Antibody recognition of a jacalin-type lectin from fig

A phenylalanine, just after a proline and a glycine in a surface loop, marks this site on the jacalin-type lectin domain-containing protein of Ficus carica.

Target sequence: MLLVAPWDDGSHNEVQQINISYSTNVEHGAIASIQAIYNDAAGPVHGTTPPGFQTVTIPLQSEHIKKVSGYTGDSPLAPGFTVVRSLKFETDKQTYGPYGVQIGNQSINYEVKSGSRLVGFKGTSGILLHDIAVHIGGA

Starting antibody Fv: VH: QVQLKESGPGLVAPSQSLSITCTVSGFSLSSLAINWVRQPPEKGLEWLGMISVSGSTYYNSALKSRLSITKDNSKSQVFLKMNSLQTDDTARYYCAMSTPQITGLYWGQGTLVTVSA VL: NIMMTQSPSSLAVSAGEKVTMSCKSSQSLYLSELGKFFLAWYQQKPGQSPKLLIYWASNRHSGVPDRFTGSGSGTDFTLTINSVQTEDLAVYYCHQWFYGQTFGGGTKLEIK

In silico complex, binder last:
């Protein structure tokens, strides 16, 4: 059994929806989970949905993600571990977020260049989301 | 399978410094938080400190002025240094890891350190 | 720091009996936003390192027999062994990591 749970949704044609569980508490706010719904499958929920965390559904059926940004840092909710503290998604139509708290000692920044698309997510999770990255494919 | 092994000096004179190495195998140290805990003979457990995955350190406030925890991810080693030892610092010293899923501690065998003239 | 008080300090029972031991914290270990109690229990058999039994107050670690049950809320936590076996001879420690990290003083279980 892995003590840290890396995950990879693989590459798909479209990301149709993203579900986020998050807290905006200034001291310990973070992203608890991410779930991507793809054109051909619903990905699993990566992380948890704690009872006091907020949830949001980001509909993307008519939009394409151009940038994923945010911060990672230490969290008192997972002492000793780095977590994703905030995420923001910019599309060709609007900005979603930021979700969580824009505090951290490292930034997340994935830009999707013209002629390319975001086609999947990967990361590491436990009780919270600890890392996130993207798959980029051609248009 | 993850294993933790402590290696220390065994016997140390009063007023000297203690150095203990925790060697991690079977998993990447860069993904683990490592705690130090000691247990005097026939007594309970005392948390000493922790080094996070990012390298940040946290110490028991009563001992903070005497403690230093560092690590070398490339060697899979975590180091505990404790200054100004006295006889009541005689204990078994453990390194212990935690994970983001469980947050409980997984312990090494510990190494006995005796402080005696 | 959060003080952790365990009781009794020791007890002796016959195999097959039910054992209950207490751990009390000087402040709440509950974080409502996560829905979790930041409390664990460890078993330390003679000559051995501590081993994790229970985390998040009531979750049994992998391989722990179901005769071990953790319960409690807020500041008051209980470890129960429903039908004690001879191999359960150990000292049991509670542990909090809500603020700093602290262990209780331990409860020594002996089998008559």
């Amino acid at each position: 059994m892995l003590l840290v749970a890396p995950w990879d949704d693989g590459s798909h044609n479209e990301v149709q929806q993203i579900n986020i569980s998050y807290s905006t508490n200034v001291e310990h706010g973070a992203i608890a989970s991410i779930q991507a719904i793809y054109n051909d499958a619903a990905g699993p929920v990566h992380g948890t949905t704690p009872p006091g965390f907020q949830t949001v559904t980001i509909p993307l059926q008519s939009e394409h993600i151009k940038k994923v940004s945010g911060y990672t840092g230490d969290s008192p909710l997972a002492p000793g571990f780095t977590v994703v503290r905030s995420l923001k998604f910019e599309t060709d139509k609007q900005t979603y977020g930021p979700y969580g708290v824009q505090i951290g000692n490292q930034s997340i920044n994935y830009e999707v260049k013209s002629g390319s698309r975001l086609v999947g997510f990967k990361g590491t999770s436990g009780i919270l989301l600890h890392d996130i990255a993207v798959h980029i494919g051609g248009a | 399978q993850v294993q933790l092994k402590e290696s220390g000096p065994g016997l140390v004179a009063p007023s000297q410094s203690l150095s203990i190495t925790c060697t991690v195998s079977g998993f990447s140290l860069s993904s683990l938080a490592i705690n130090w805990v000691r247990q005097p003979p026939e007594k309970g457990l005392e948390w000493l400190g922790m080094i996070s995955v990012s390298g940040s350190t946290y110490y028991n406030s009563a001992l903070k002025s005497r403690l230093s925890i560092t690590k070398d991810n490339s060697k899979s080693q975590v180091f505990l240094k404790m200054n100004s030892l006295q006889t009541d610092d005689t204990a078994r010293y453990y390194c212990a890891m935690s994970t983001p899923q469980i947050t409980g501690l997984y312990w090494g065998q510990g190494t006995l350190v005796t402080v005696s003239a | 720091n959060i003080m952790m008080t365990q009781s009794p300090s020791s007890l002796a029972v016959s195999a097959g009996e039910k054992v209950t031991m207490s751990c009390k914290s000087s402040q709440s270990l509950y974080l409502s936003e996560l829905g979790k109690f930041f409390l664990a229990w460890y078993q330390q058999k003679p000559g051995q390192s501590p081993k994790l039994l229970i985390y998040w107050a009531s979750n049994r670690h992998s391989g722990v027999p179901d005769r071990f049950t953790g319960s409690g809320s807020g500041t008051d936590f209980t470890l129960t062994i429903n039908s004690v076996q001879t191999e359960d001879l150990a000292v049991y420690y509670c542990h909090q990591w809500f603020y700093g990290q602290t262990f209780g003083g331990g409860t020594k279980l002996e089998i008559k």

Binder residues are labelled HC (heavy chain) or LC (light chain), unlabelled residues belong to the target, and numbering is sequential along each chain. Initially, HC loops meet that phenylalanine, F81, along with D74 and the target's N-terminus, while the first LC loop reaches H28, F53 and L77. None of these antibodies has been made or assayed; all structures and binding effects are predictions.

1. Changing S to D at HC position 56 and S to W at LC position 32 leaves predicted stability about level with the starting design. HC D56 replaces a hydrogen bond to D74 with a nearby like charge, while LC W32 settles against G52. These effects may offset each other, and the starting design remains the current lead.

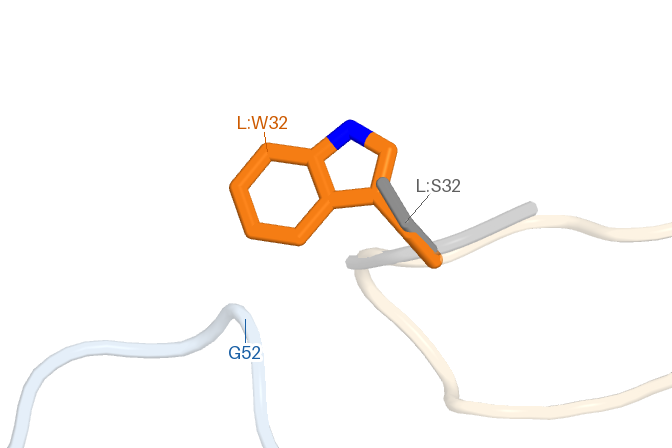
LC S to W at position 32 beside G52, with the old side chain gray, the new one orange and the target blue. Only one of the repeated predictions is pictured each time, with dashes for its possible hydrogen bonds; the text follows the consensus of the predictions, so the two can differ.

2. With S to T at HC position 54 and G to S at LC position 35, the predicted effect is negative. LC S35 gains packing against P51, but HC positions 54 and 56 both lose their hydrogen bonds to D74. Threonine retains a hydroxyl, though its added methyl may hinder the approach.

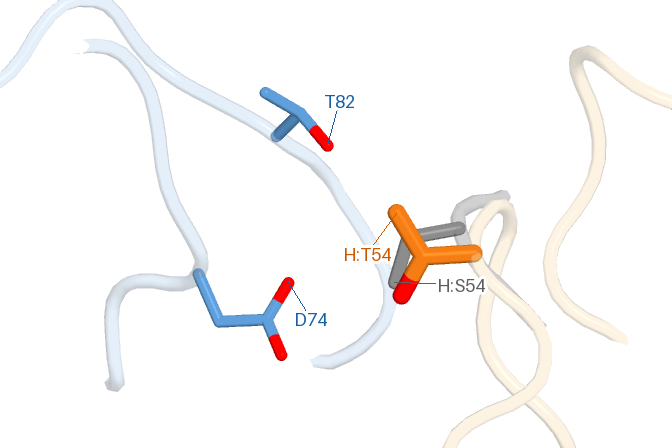
HC S to T at position 54, with D74 and T82.

3. L to F at HC position 32, M to L at HC position 50 and E to Q at LC position 33 are predicted to destabilize the complex greatly. In the current lead, HC M50 lies against P79 and G80, and LC E33 hydrogen-bonds to S23 and H28. The variant cannot be placed reliably, so its contacts offer no explanation.

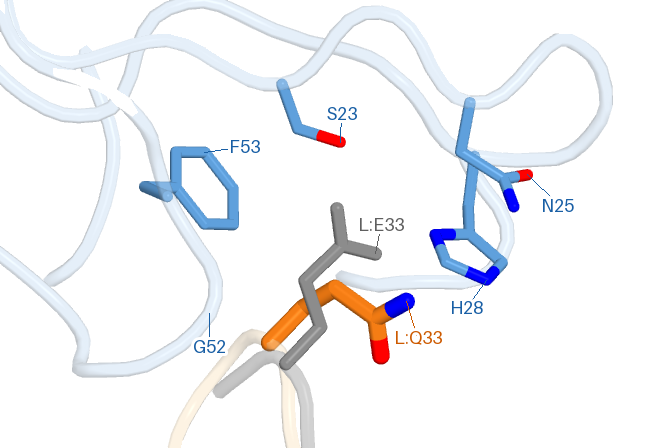
LC E to Q at position 33, with S23, H28, G52 and F53.

4. The predicted effect of Q to E at HC position 101 and E to D at LC position 33 is positive. HC E101 gives up a hydrogen bond to the L3 backbone and rests against L3, G126 and I127. LC D33 loses the S23 bond but keeps those to H28 and the G52 backbone, and now packs against H28. The shorter acid may fit the histidine better, although neither substitution is isolated. Both enter the current lead.

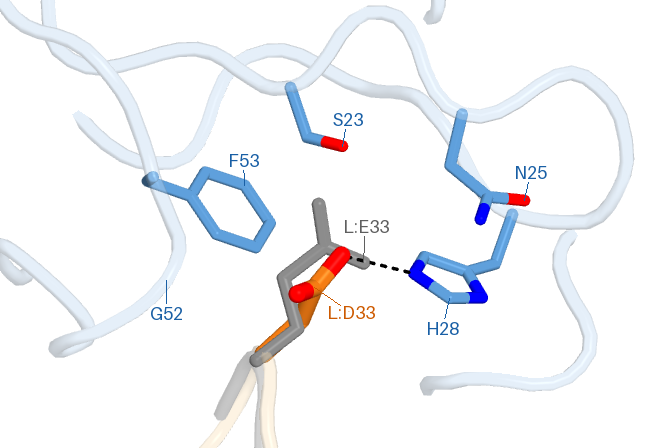
LC E to D at position 33, with S23, H28, G52 and F53.

5. Three HC substitutions, S to H at position 52, S to W at position 98 and P to F at position 100, have a strongly negative predicted effect. No dependable binding geometry emerges. The smaller originals sit around P79, G80 and F81, with HC P100 also touching V4 and H130, so the aromatic rings may overcrowd this region.

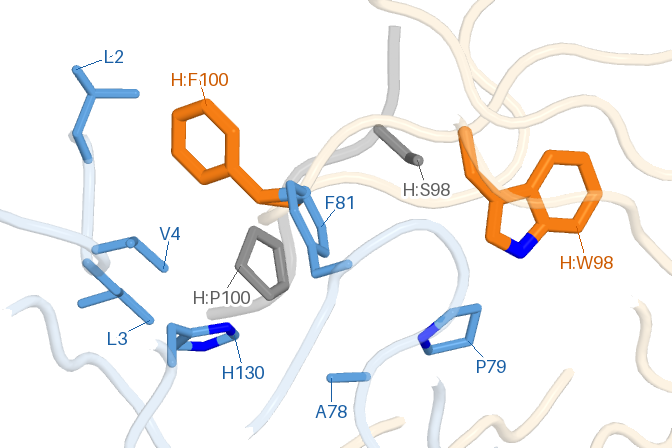
HC P to F at position 100 and S to W at position 98, with V4, P79, F81 and H130.

6. V to A at HC position 53 with L to R at LC position 34 is predicted to destabilize the complex severely. The variant's placement is uncertain. Alanine plausibly reduces packing on F81, while arginine brings charge to the nonpolar patch of P50, F53 and L77 that leucine covers.

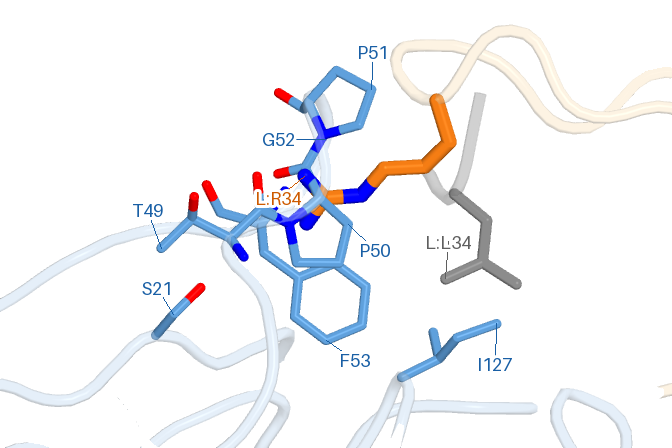
LC L to R at position 34 near P50 and F53, with the variant laid onto the earlier design's pose.

7. For P to I at HC position 100 and D to I at LC position 33, the predicted effect is strongly negative. HC I100 retains proline's partners, V4, F81 and H130. LC I33 keeps the backbone bond to G52, but its hydrocarbon side chain cannot hydrogen-bond to H28. That loss, or the loss of proline's rigidity, may be responsible.

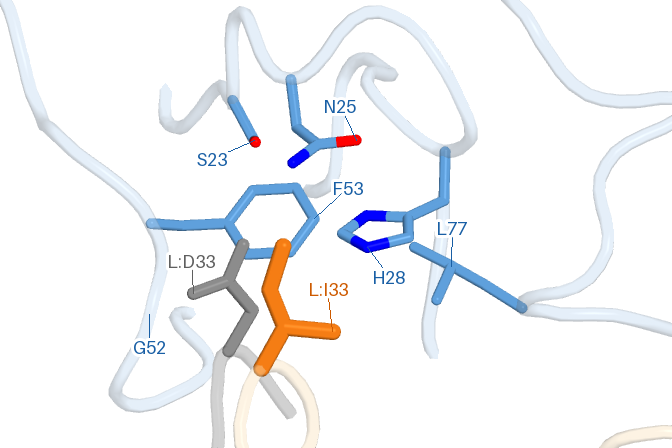
LC D to I at position 33, with H28, G52, F53 and L77.

8. A variant combining E to K at HC position 101, L to S at LC position 39 and W to Y at LC position 97 is predicted to destabilize the complex greatly. HC K101 only grazes L3, G126 and I127, where glutamate packs, and the smaller LC Y97 largely loses touch with P79. LC position 39 has no persistent target contact either way, so any effect there is probably indirect.

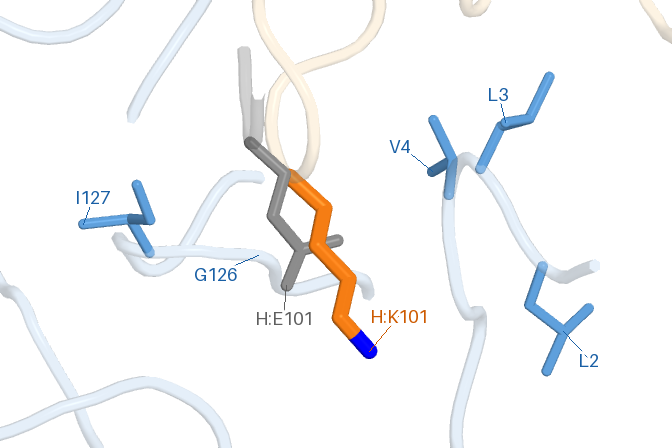
HC E to K at position 101, with L3, G126 and I127.

9. Together, I to T at HC position 102, F to W at LC position 38 and G to P at LC position 100 are predicted to stabilize the complex. Where LC F38 merely brushes P76, the broader tryptophan covers L77 and P79. HC T102 also gains contact with P79, although LC W97 loses it. LC P100 makes no lasting target contact. Better coverage of this nonpolar loop is a likely explanation, and all three substitutions are carried forward.

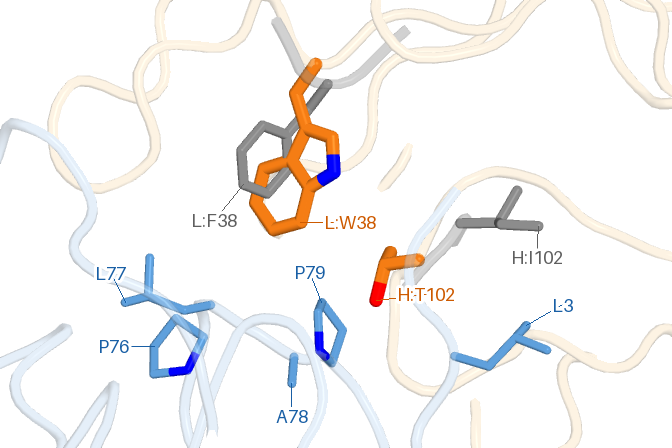
LC F to W at position 38 and HC I to T at position 102, with P76, L77 and P79.

10. The HC substitutions S to D at position 54, Y to L at position 58 and P to K at position 100 give a large negative predicted effect. Two hydrogen bonds to D74 disappear, and HC D54 sets a like charge beside it. HC K100 leaves V4 and F81 for L2, and the antibody shifts on the target. Both repulsion and lost packing may contribute.

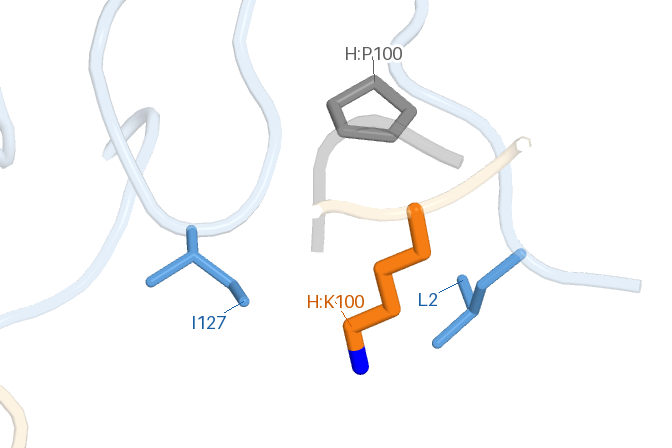
HC P to K at position 100 near L2 and I127, with the old binder laid onto the new pose.

11. V to P at HC position 53 and L to V at LC position 34 are predicted to destabilize the complex sharply. The variant has no trustworthy modelled arrangement. Proline lacks an amide hydrogen and restricts the main chain, which could disrupt the backbone bond between HC V53 and G80. The shorter LC V34 might also fall short of P50.

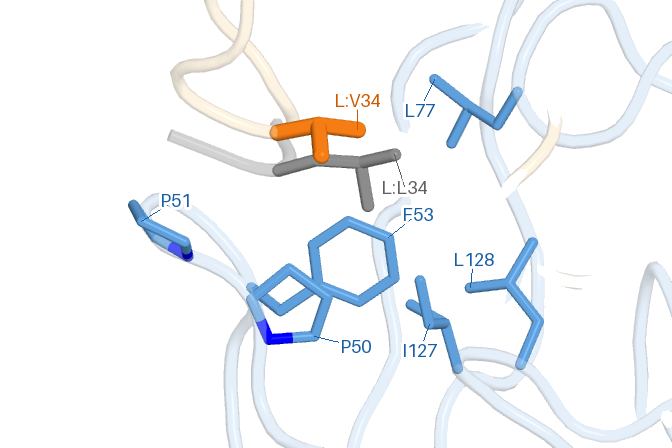
LC L to V at position 34, with P50, F53 and L77.

12. With Y to F at position 58, E to R at position 101 and T to I at position 103, all in HC, the predicted effect is strongly negative. The binding mode is unresolved, leaving the cause open. Phenylalanine lacks the hydroxyl that HC Y58 offers D74, and arginine reverses the charge where HC E101 hydrogen-bonds to the I127 backbone.

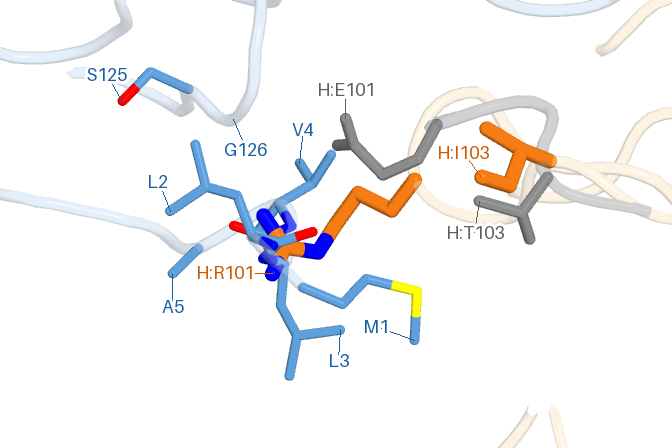
HC E to R at position 101 and T to I at position 103 near L2, L3 and G126, with the variant laid onto the earlier design's pose.

13. Pairing M to Q at HC position 50 with G to V at LC position 35 is predicted to destabilize the complex. HC Q50 trades methionine's packing on P79 and G80 for a hydrogen bond to the G80 backbone, and LC V35 presses against P51. These gains apparently fail to repay the lost packing and the lost bonds from HC E101 to I127 and LC D33 to G52.

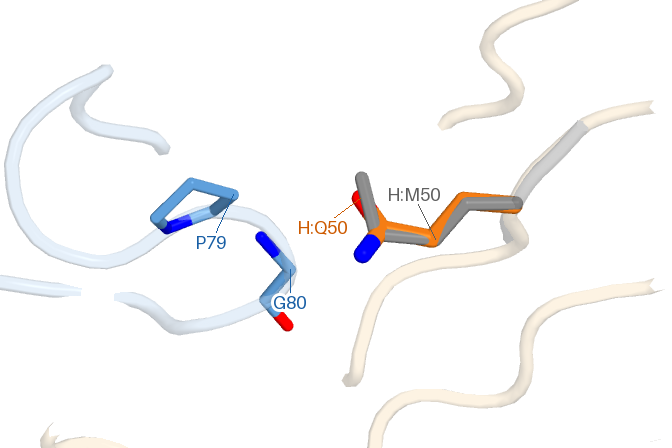
HC M to Q at position 50, with P79 and G80.

14. In HC, S to G at position 52, V to T at position 53 and T to Y at position 103 have a positive predicted effect. HC G52 loosens contact with G80, but HC T53, similar in shape to valine, keeps its predecessor's contacts and adds a hydrogen bond to the G80 backbone. HC Y103, at a previously unengaged position, lies against A78, P79 and F81 and hydrogen-bonds to the backbone of the first two. These additions seem to outweigh the D74 bonds lost by HC S54 and HC Y58. This variant becomes the current lead.

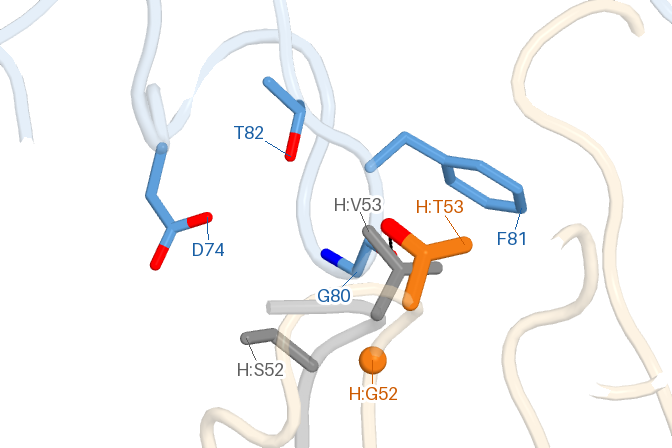
HC V to T at position 53 and S to G at position 52, with D74, G80 and F81.

15. L to N at position 32, A to P at position 33 and T to P at position 99, all in HC, are predicted to destabilize the complex. HC P33 preserves alanine's contacts with G80 and F81. HC P99, however, loses threonine's hydrogen bond to the L2 backbone and its packing on L2 and L3. Other contacts with M1, L2 and L3 also vanish, suggesting a poorer fit to the N-terminus.

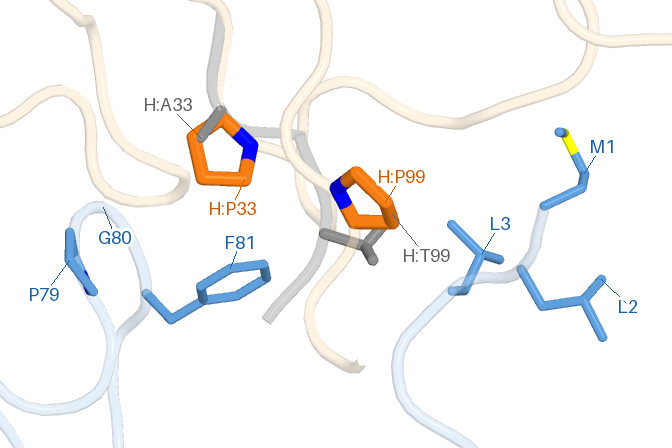
HC T to P at position 99 and A to P at position 33, with L2, L3, G80 and F81.

16. For A to P at HC position 33 with F to N at LC position 37, the predicted effect is roughly neutral, and the current lead stands. HC P33 again meets G80 and F81, while neither residue at LC position 37 engages the target steadily. HC T53 gains bonds to T82 as some N-terminal contacts fade. This suggests that the penalty in variant 15 involves HC position 32 or 99.

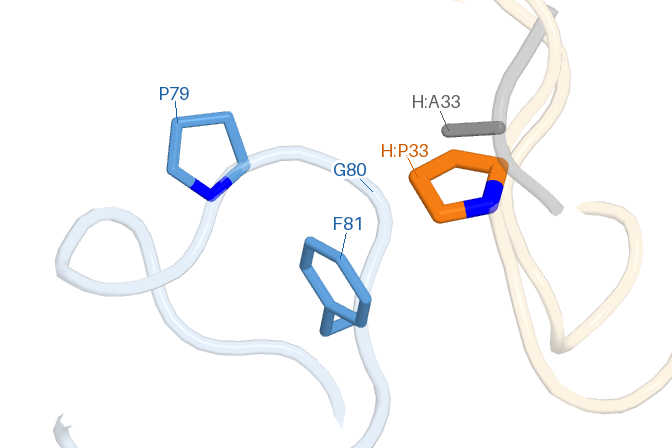
HC A to P at position 33, with P79, G80 and F81.

The best design overall is variant 14, which also carries the substitutions of variants 4 and 9. Together, these changes are predicted to stabilize the complex greatly relative to the start, and the interface is modelled with confidence.

Final design: VH: QVQLKESGPGLVAPSQSLSITCTVSGFSLSSLAINWVRQPPEKGLEWLGMIGTSGSTYYNSALKSRLSITKDNSKSQVFLKMNSLQTDDTARYYCAMSTPETYGLYWGQGTLVTVSA VL: NIMMTQSPSSLAVSAGEKVTMSCKSSQSLYLSDLGKFWLAWYQQKPGQSPKLLIYWASNRHSGVPDRFTGSGSGTDFTLTINSVQTEDLAVYYCHQWFYPQTFGGGTKLEIK

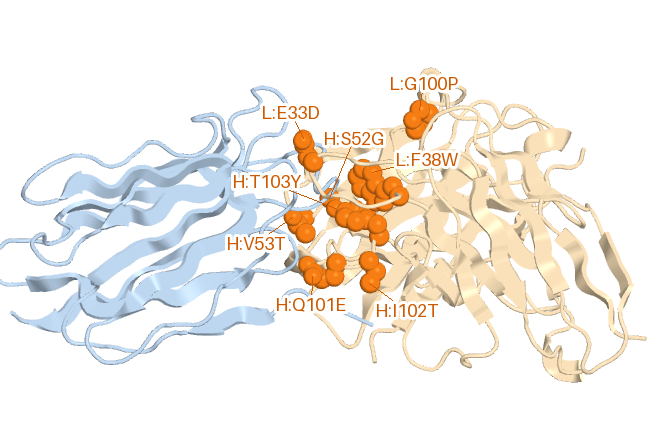
The final complex, with the target pale blue, the binder pale orange and side chains that differ from the start as orange spheres.

The predictions favor a binder that covers the L77 to F81 loop with nonpolar surface while hydrogen-bonding to its backbone. HC M50 and LC W38 supply packing, and HC T53 and HC Y103 combine packing with hydroxyl groups. Around this core, the favored design has a compact proline at HC position 100 against V4, F81 and H130, threonine at HC position 99 along the N-terminus, and leucine at LC position 34 against P50. Acidic side chains appear to suit LC position 33, beside H28, and HC position 101, beside the I127 backbone.

Because the substitutions come in groups, each preference is an inference. On that basis, the predictions argue against positive charge at HC positions 100 and 101 or LC position 34, several bulky rings at HC positions 52, 98 and 100 together, alanine or proline at HC position 53, and removal of the acid facing H28.